The starting design was a 79-residue minibinder that laid its first and third helices against a largely helical face of alpha-ribazole phosphatase from Selenomonadaceae.

Target sequence: MIRFILVRHGQTEWNVGGRYQGQSDVALTEEGRQQARLLAENFPVAEVHRIYASDLKRASETADIIAARFGLPVTKDKIFRELSFGDWEGLTYKEIVSRWPDAMENFLRHPDKLNIPHGETFQEVQQRAMKGLHAIMADPANEDKTIVIVAHGAILRTILTAQLHMSLEYAWSIRQFNTAVNIVRYDEGRPTVELINGTAHLGKLR

Starting binder sequence: MNDSGDTNDSLEDKKKLKPIFSTMVEFMLIYAGDSNKELAEETEKILKEFIEKLDKGENSDKEVELLFEYIDEFLVKYF

Predicted structure:
Amino acid sequence: MIRFILVRHGQTEWNVGGRYQGQSDVALTEEGRQQARLLAENFPVAEVHRIYASDLKRASETADIIAARFGLPVTKDKIFRELSFGDWEGLTYKEIVSRWPDAMENFLRHPDKLNIPHGETFQEVQQRAMKGLHAIMADPANEDKTIVIVAHGAILRTILTAQLHMSLEYAWSIRQFNTAVNIVRYDEGRPTVELINGTAHLGKLR
Amino acid sequence: MNDSGDTNDSLEDKKKLKPIFSTMVEFMLIYAGDSNKELAEETEKILKEFIEKLDKGENSDKEVELLFEYIDEFLVKYF
């Protein structure tokens, strides 16, 4: 049995022009750090054995705050990075709409058909995310452990859709607030989703 | 159109933006939650001003810029 605690990073501040970052290394806001502290102080399980994170700063900083509460190191792995936005990275919404007029509607309504030049599809992100989870489960040191993974909004949705046998067409139907908690337990390779988008630590902010 | 600096080409470009912005604002109003409610409501207000100016042939460059900026702010926070 392995229990995964899947966490979306805290709030980040998007600077001037609202540029798409994907795998760009944007930092947490002070509010984002406070969200992570509230989660650490009110963590939904008593025992945590290992902490993994995306190597992007917003995720690794969120993980570092959680890890300090438990006295654990953080293992950083780029396999848990956010969806690469490819040719959209560094562009504003205006620049994307100008070059690809239907792109944002397709992104929001048909995420399963998203094809950004030099970017990742939702299927590709799901495949690497599940490869990362399977690698953790294959390590006998992780048997009967509670494993935290701090990652990003799109990649966590690809994991949750896989667990629920949902089409990626409906990825945006799963809400993921900043520092939201998801709990998935694996027994003999069979997942049970125990919590989606848990925000109890935030109080009235949800 | 020949008001406040809009050309016929500029007006046609803005007419193409109307459905794009409307779809995005609808998405924002549904998914903002409490933390982004003010942003979504302000963006909807600007959308209504844009549509009104577009229908009257008035210059809406300011509203177009604000719509791009506010929608982009939401998308960064949501994703």

Every structure and outcome described here was computed, and none was measured at the bench.

From the binder's first helix, Ile20 rested on target Val97, while Met24 and Phe27 met target Leu108. From the third, Phe68, Ile71, Asp72 and Leu75 gathered around target Tyr93, and Val76 reached target Trp14. The binder's terminal Phe79 lay against target Phe107, Leu108 and Trp172, with its backbone hydrogen-bonded to target Arg8.

The first trial made S35D, at a binder loop serine with no persistent contact with the target. When this mutation was introduced, the complex was predicted to be tighter. Asp35 formed a salt bridge with target Arg175, and another appeared between binder Glu26 and target Arg109. A carboxylate probably suited this basic patch better than a short, neutral hydroxyl. The variant became the parent, the design on which further mutations were built.

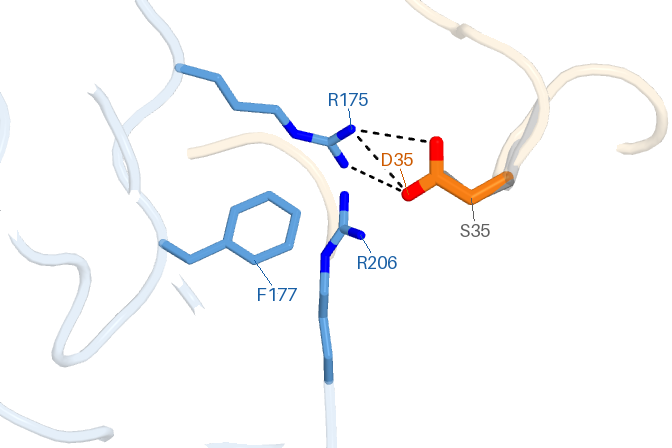
S35D near target Arg175, Phe177 and Arg206, with the old binder laid onto the new pose, the old side chain gray, the new one orange and target residues blue. Throughout, dashed lines are the polar contacts of just the one model drawn; a bond that most other predictions lack is treated as absent in the text.

The second trial, E26S, replaced the binder glutamate paired with target Arg109. The mutation was predicted to be neutral for binding and was not kept. Ser26 only grazed the arginine, while binder Val76 picked up target Val16 and the backbone of binder Tyr78 bonded to target Arg157. Either the salt bridge was worth little or these contacts made up for it.

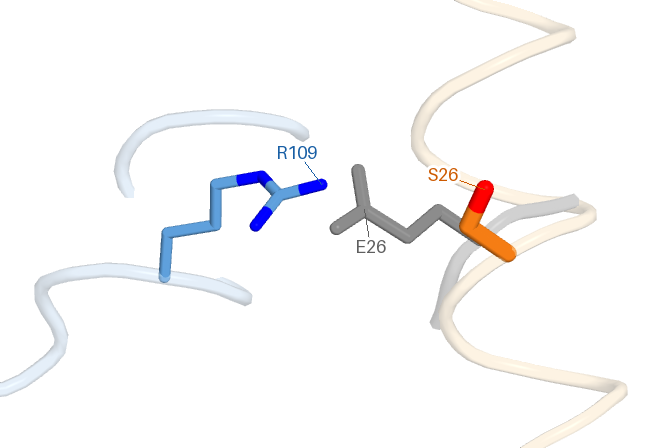
E26S beside target Arg109.

The third trial combined I20F and V76A. In the parent, Ile20 sat against target Val97 and Pro101, and Val76 brushed target Asn15 and Gly18. Predicted affinity was lower than the parent's, so both mutations were dropped. Phe20 kept Val97 but traded Pro101 for target Met104, while Ala76 retained the same faint contacts. The ring may have fitted less well than the branched side chain, or alanine may have covered too little surface; the pairing left this open.

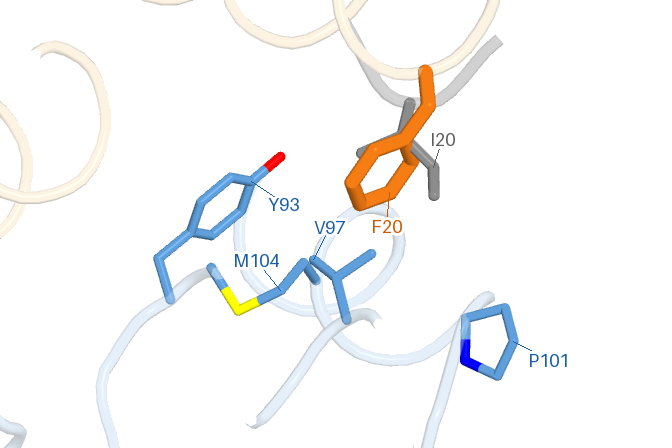
I20F among target Tyr93, Val97, Pro101 and Met104.

The fourth trial paired D35Y with F79W, changing the binder aspartate bridged to target Arg175 and the phenylalanine lodged against target Phe107, Leu108 and Trp172. In the prediction, this variant performed far worse than the parent and was discarded. It could not be placed reliably on the target, so there were no new contacts to read. Loss of the charge, crowding by the larger indole, or both could have been responsible.

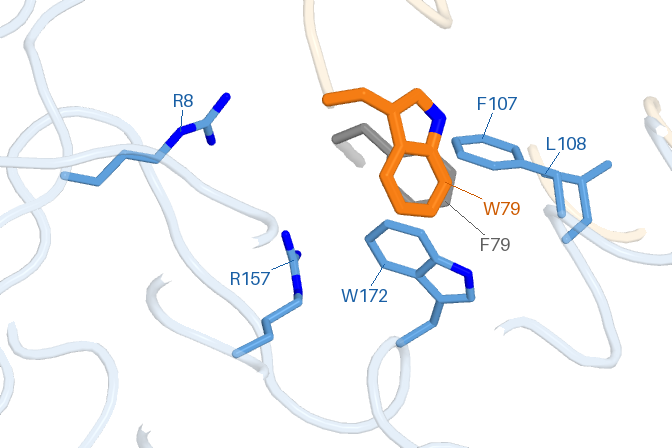
F79W with target Arg8, Phe107, Leu108, Arg157 and Trp172.

The fifth trial, Y31H, altered a tyrosine on the binder's first helix that skimmed target Trp172 and Ser173. The model suggested that affinity stayed about where it was, and the parent stood. His31 made only glancing contact with target Arg175. Tyrosine's particular ring and hydroxyl were apparently dispensable here.

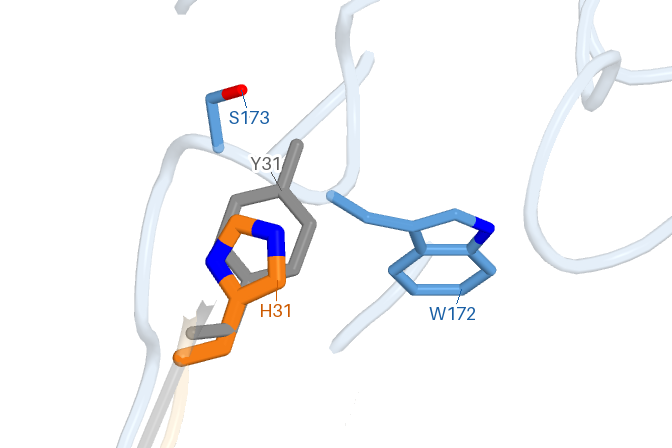
Y31H beside target Trp172 and Ser173.

The sixth trial, Y31G, changed the same tyrosine at the edge of target Trp172 and Ser173. With glycine introduced, the modelled complex was far weaker, and the mutation was rejected. No dependable binding geometry emerged. The tyrosine's light contacts hardly explained so large an effect, but glycine is a poor helix former and may have loosened the helix or removed packing within the binder.

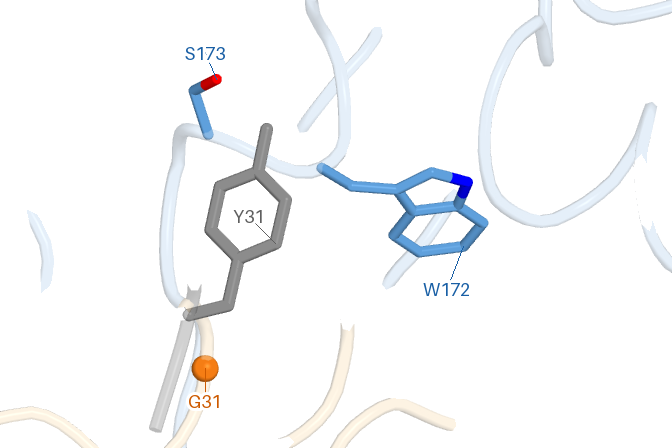
Y31G beside target Trp172 and Ser173.

The seventh trial, E26D, shortened the binder's acidic partner for target Arg109 by a methylene. Applied to this parent, it was predicted to be neutral for binding and was not adopted. Asp26 still made the salt bridge. Since serine had also been tolerated, neither length nor charge seemed decisive at this position.

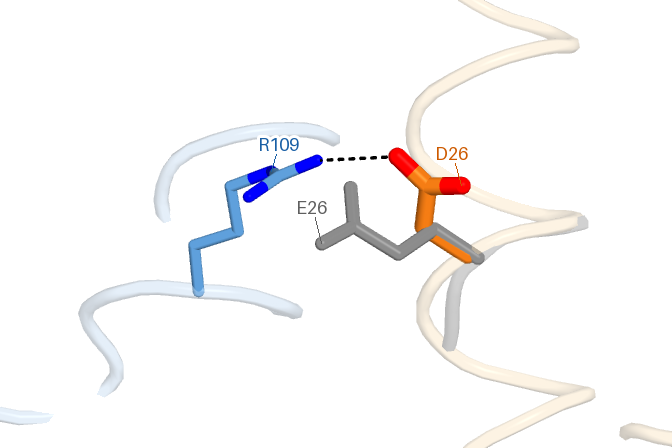
E26D beside target Arg109.

The eighth trial brought together Y31F and K77Y. Binder Tyr31 lay lightly against target Trp172 and Ser173, while Lys77, on the third helix, had no regular partner on the target. The variant's computed affinity was similar to that of the parent, which was retained. Phe31 settled against Ser173 and Tyr77 against target Phe177, but the added aromatic contact brought no evident net benefit.

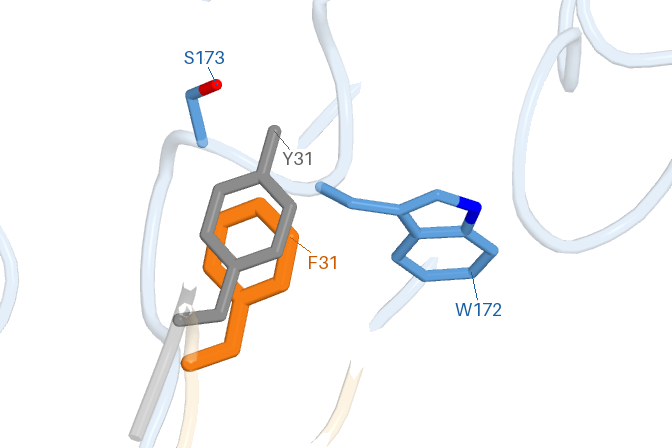
Y31F beside target Trp172 and Ser173.

The ninth trial made A32E and F68T. Binder Ala32, on the first helix, just reached target Arg175, and Phe68 leaned on target Tyr93 and Lys94. The pair fared far worse than the parent in the prediction and was set aside. No trustworthy pose was obtained. Exchanging a broad ring for a small, polar, beta-branched residue plausibly undermined the packing around Tyr93, although the new glutamate could not be cleared of blame.

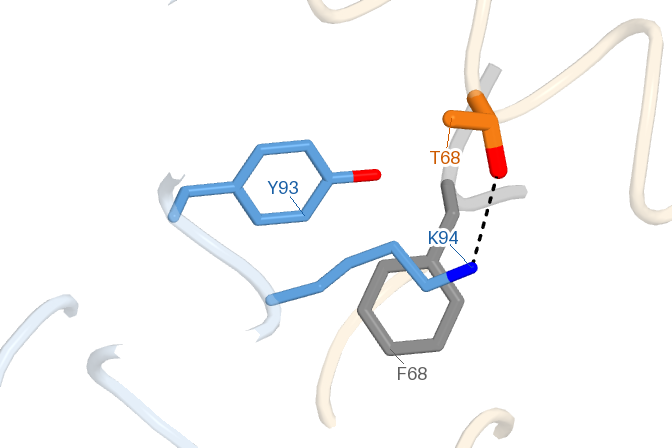
F68T beside target Tyr93 and Lys94.

The tenth trial, M24A, cut back a methionine on the binder's first helix that pressed against target Tyr93 and Leu108. The model put affinity far higher than before, and this variant became the parent. Ala24 scarcely met either residue, but new contacts formed elsewhere: binder Thr23 hydrogen-bonded to target Arg109, binder Tyr31 closed onto target Trp172, and the backbone of binder Tyr78 bonded to target Arg157. The methionine had probably acted as a wedge, making contacts of its own while keeping the surrounding surface from seating.

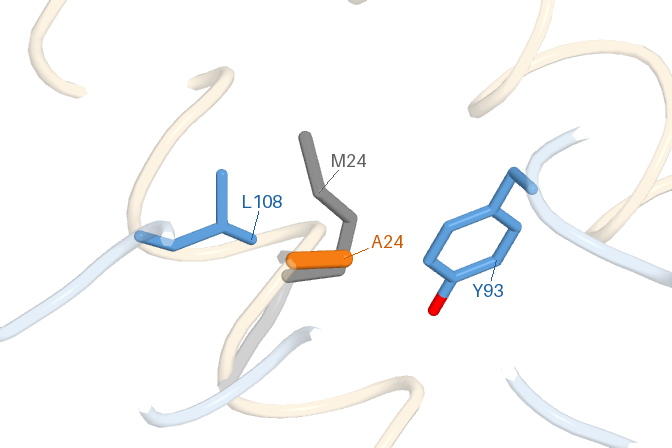
M24A beside target Tyr93 and Leu108.

The eleventh trial introduced D3V and D9Y in the binder's N-terminal loop, where neither aspartate had a lasting contact with the target. With both in place, the predicted complex was tighter, and they were carried forward. Val3 lay against target Ser98 and made a backbone hydrogen bond to it, while Tyr9 packed along target Lys94 and hydrogen-bonded to it. Binder Met1 also reached target Val97, and binder Ser4 engaged target Glu95 and Ser98. A less acidic, more hydrophobic tail may have settled more readily beside Glu95, though the contributions of the two mutations could not be separated.

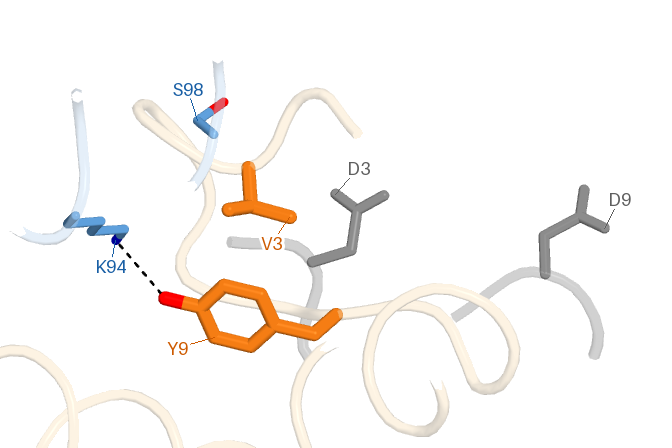
D3V and D9Y near target Lys94 and Ser98, with the old binder laid onto the new pose.

The twelfth trial coupled S4A with D72G. Binder Ser4 touched target Glu95 and bonded through its backbone to Ser98; binder Asp72 lay against target Gly18 and Tyr93, hydrogen-bonding to the latter's backbone. Together the mutations were predicted to be beneficial for binding, and both entered the parent. Ala4 preserved the serine's contacts, Gly72 was left almost clear of its former partners, and binder Met1 lost its packing against target Val97. The contacts did not explain the gain. One possibility is that partly burying the aspartate had cost more than its hydrogen bond returned, but neither mutation was tried alone.

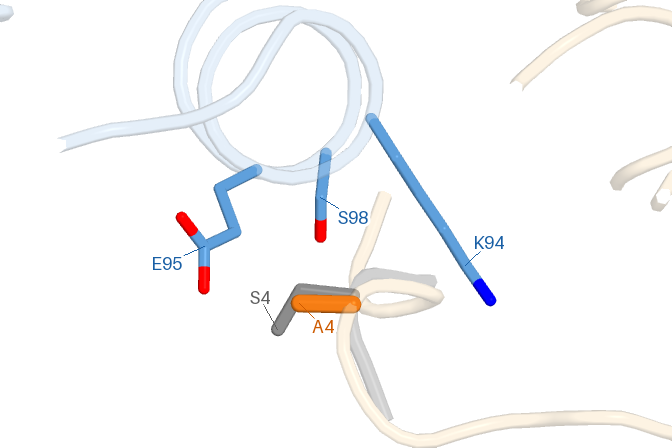
S4A near target Lys94, Glu95 and Ser98.

The thirteenth trial, V76I, enlarged a binder valine that by then nestled against target Asn15, Gly18, Arg19 and Tyr20. Expected affinity was similar to the parent's, and valine stayed. Ile76 met the same residues, and binder Met1 regained target Val97. The site seemed to accommodate the extra carbon without rewarding it.

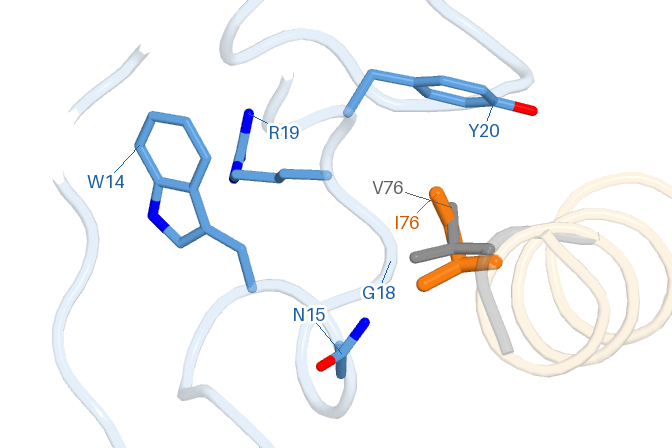
V76I among target Trp14, Asn15, Gly18, Arg19 and Tyr20.

The fourteenth trial made A4Y and D35Q. Binder Ala4 contacted target Glu95 and Ser98, and Asp35 now bridged to both target Arg175 and Arg206. The modelled variant performed worse than the parent and was not kept. Gln35 held no stable contact, although the backbone of binder Ala32 bonded to Arg175. Tyr4 touched Ser98 but gave up the backbone bond and the Glu95 contact, and binder Met1, Val3 and Tyr9 also lost interactions. Neutralizing the loop and disturbing the tail could each have contributed.

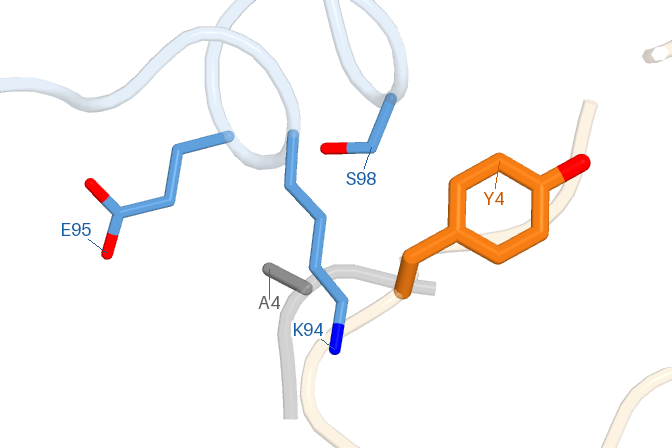
A4Y near target Lys94, Glu95 and Ser98.

The fifteenth trial, F79L, replaced the binder's terminal ring, which sat among target Tyr20, Phe107, Leu108 and Trp172 with its backbone bonded to Arg157. The model suggested essentially unchanged affinity, so phenylalanine remained. Leu79 kept the backbone bond and Trp172, exchanging the other contacts for target Phe85. A suitably sized hydrophobic group appeared to be enough, whether aromatic or not.

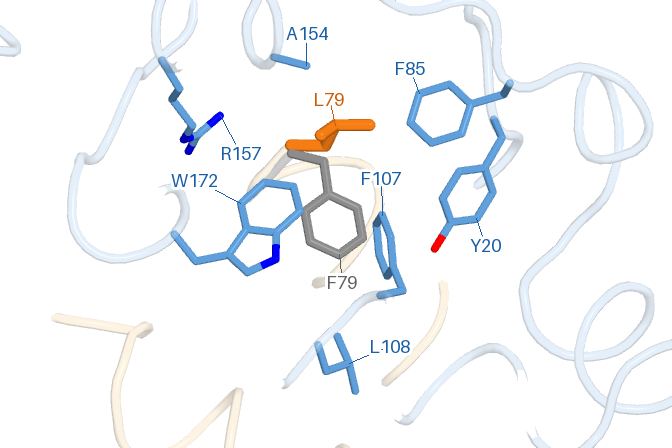
F79L among target Tyr20, Phe85, Phe107, Leu108, Arg157 and Trp172.

The best design overall came from the twelfth trial and carried D3V, S4A, D9Y, M24A, S35D and D72G. It ranked far above the starting design, with a confidently predicted interface.

Final binder sequence: MNVAGDTNYSLEDKKKLKPIFSTAVEFMLIYAGDDNKELAEETEKILKEFIEKLDKGENSDKEVELLFEYIGEFLVKYF

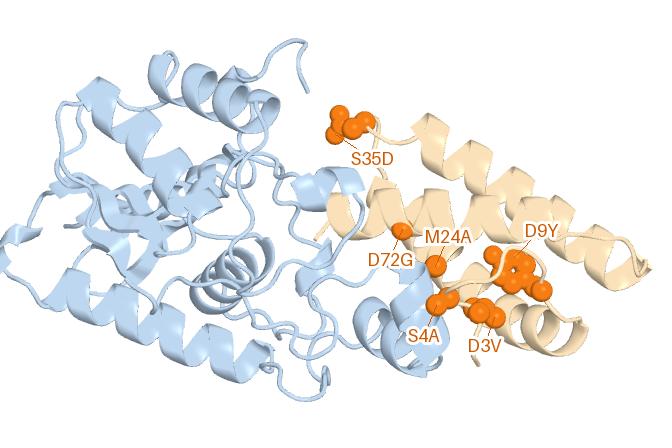
The whole final complex, with the target pale blue, the binder pale orange and side chains that differ from the start as orange spheres.

The predictions favor a binder that covers target Tyr93, Val97, Leu108 and Trp172 with hydrophobic side chains, supplied here by Ile20, Phe21, Phe27, Phe68, Ile71, Leu75 and Tyr78. Within that face, they strongly prefer a small alanine to methionine at binder position 24. They accept tyrosine, histidine or phenylalanine at 31, valine or isoleucine at 76, and phenylalanine or leucine at 79, while position 26 is permissive. They also favor aspartate at 35, facing target Arg175 and Arg206. On the evidence of paired mutations, they prefer Val3 with Tyr9 along the target's Lys94 to Ser98 stretch, and small residues at 4 and 72.

The clearest things to avoid, by these predictions, are glycine at binder position 31 and methionine's bulk at 24. Tyrosine at 4, phenylalanine at 20, glutamate at 32, tyrosine or glutamine at 35, threonine at 68, alanine at 76 and tryptophan at 79 also warrant caution, although each was disfavored only alongside another mutation.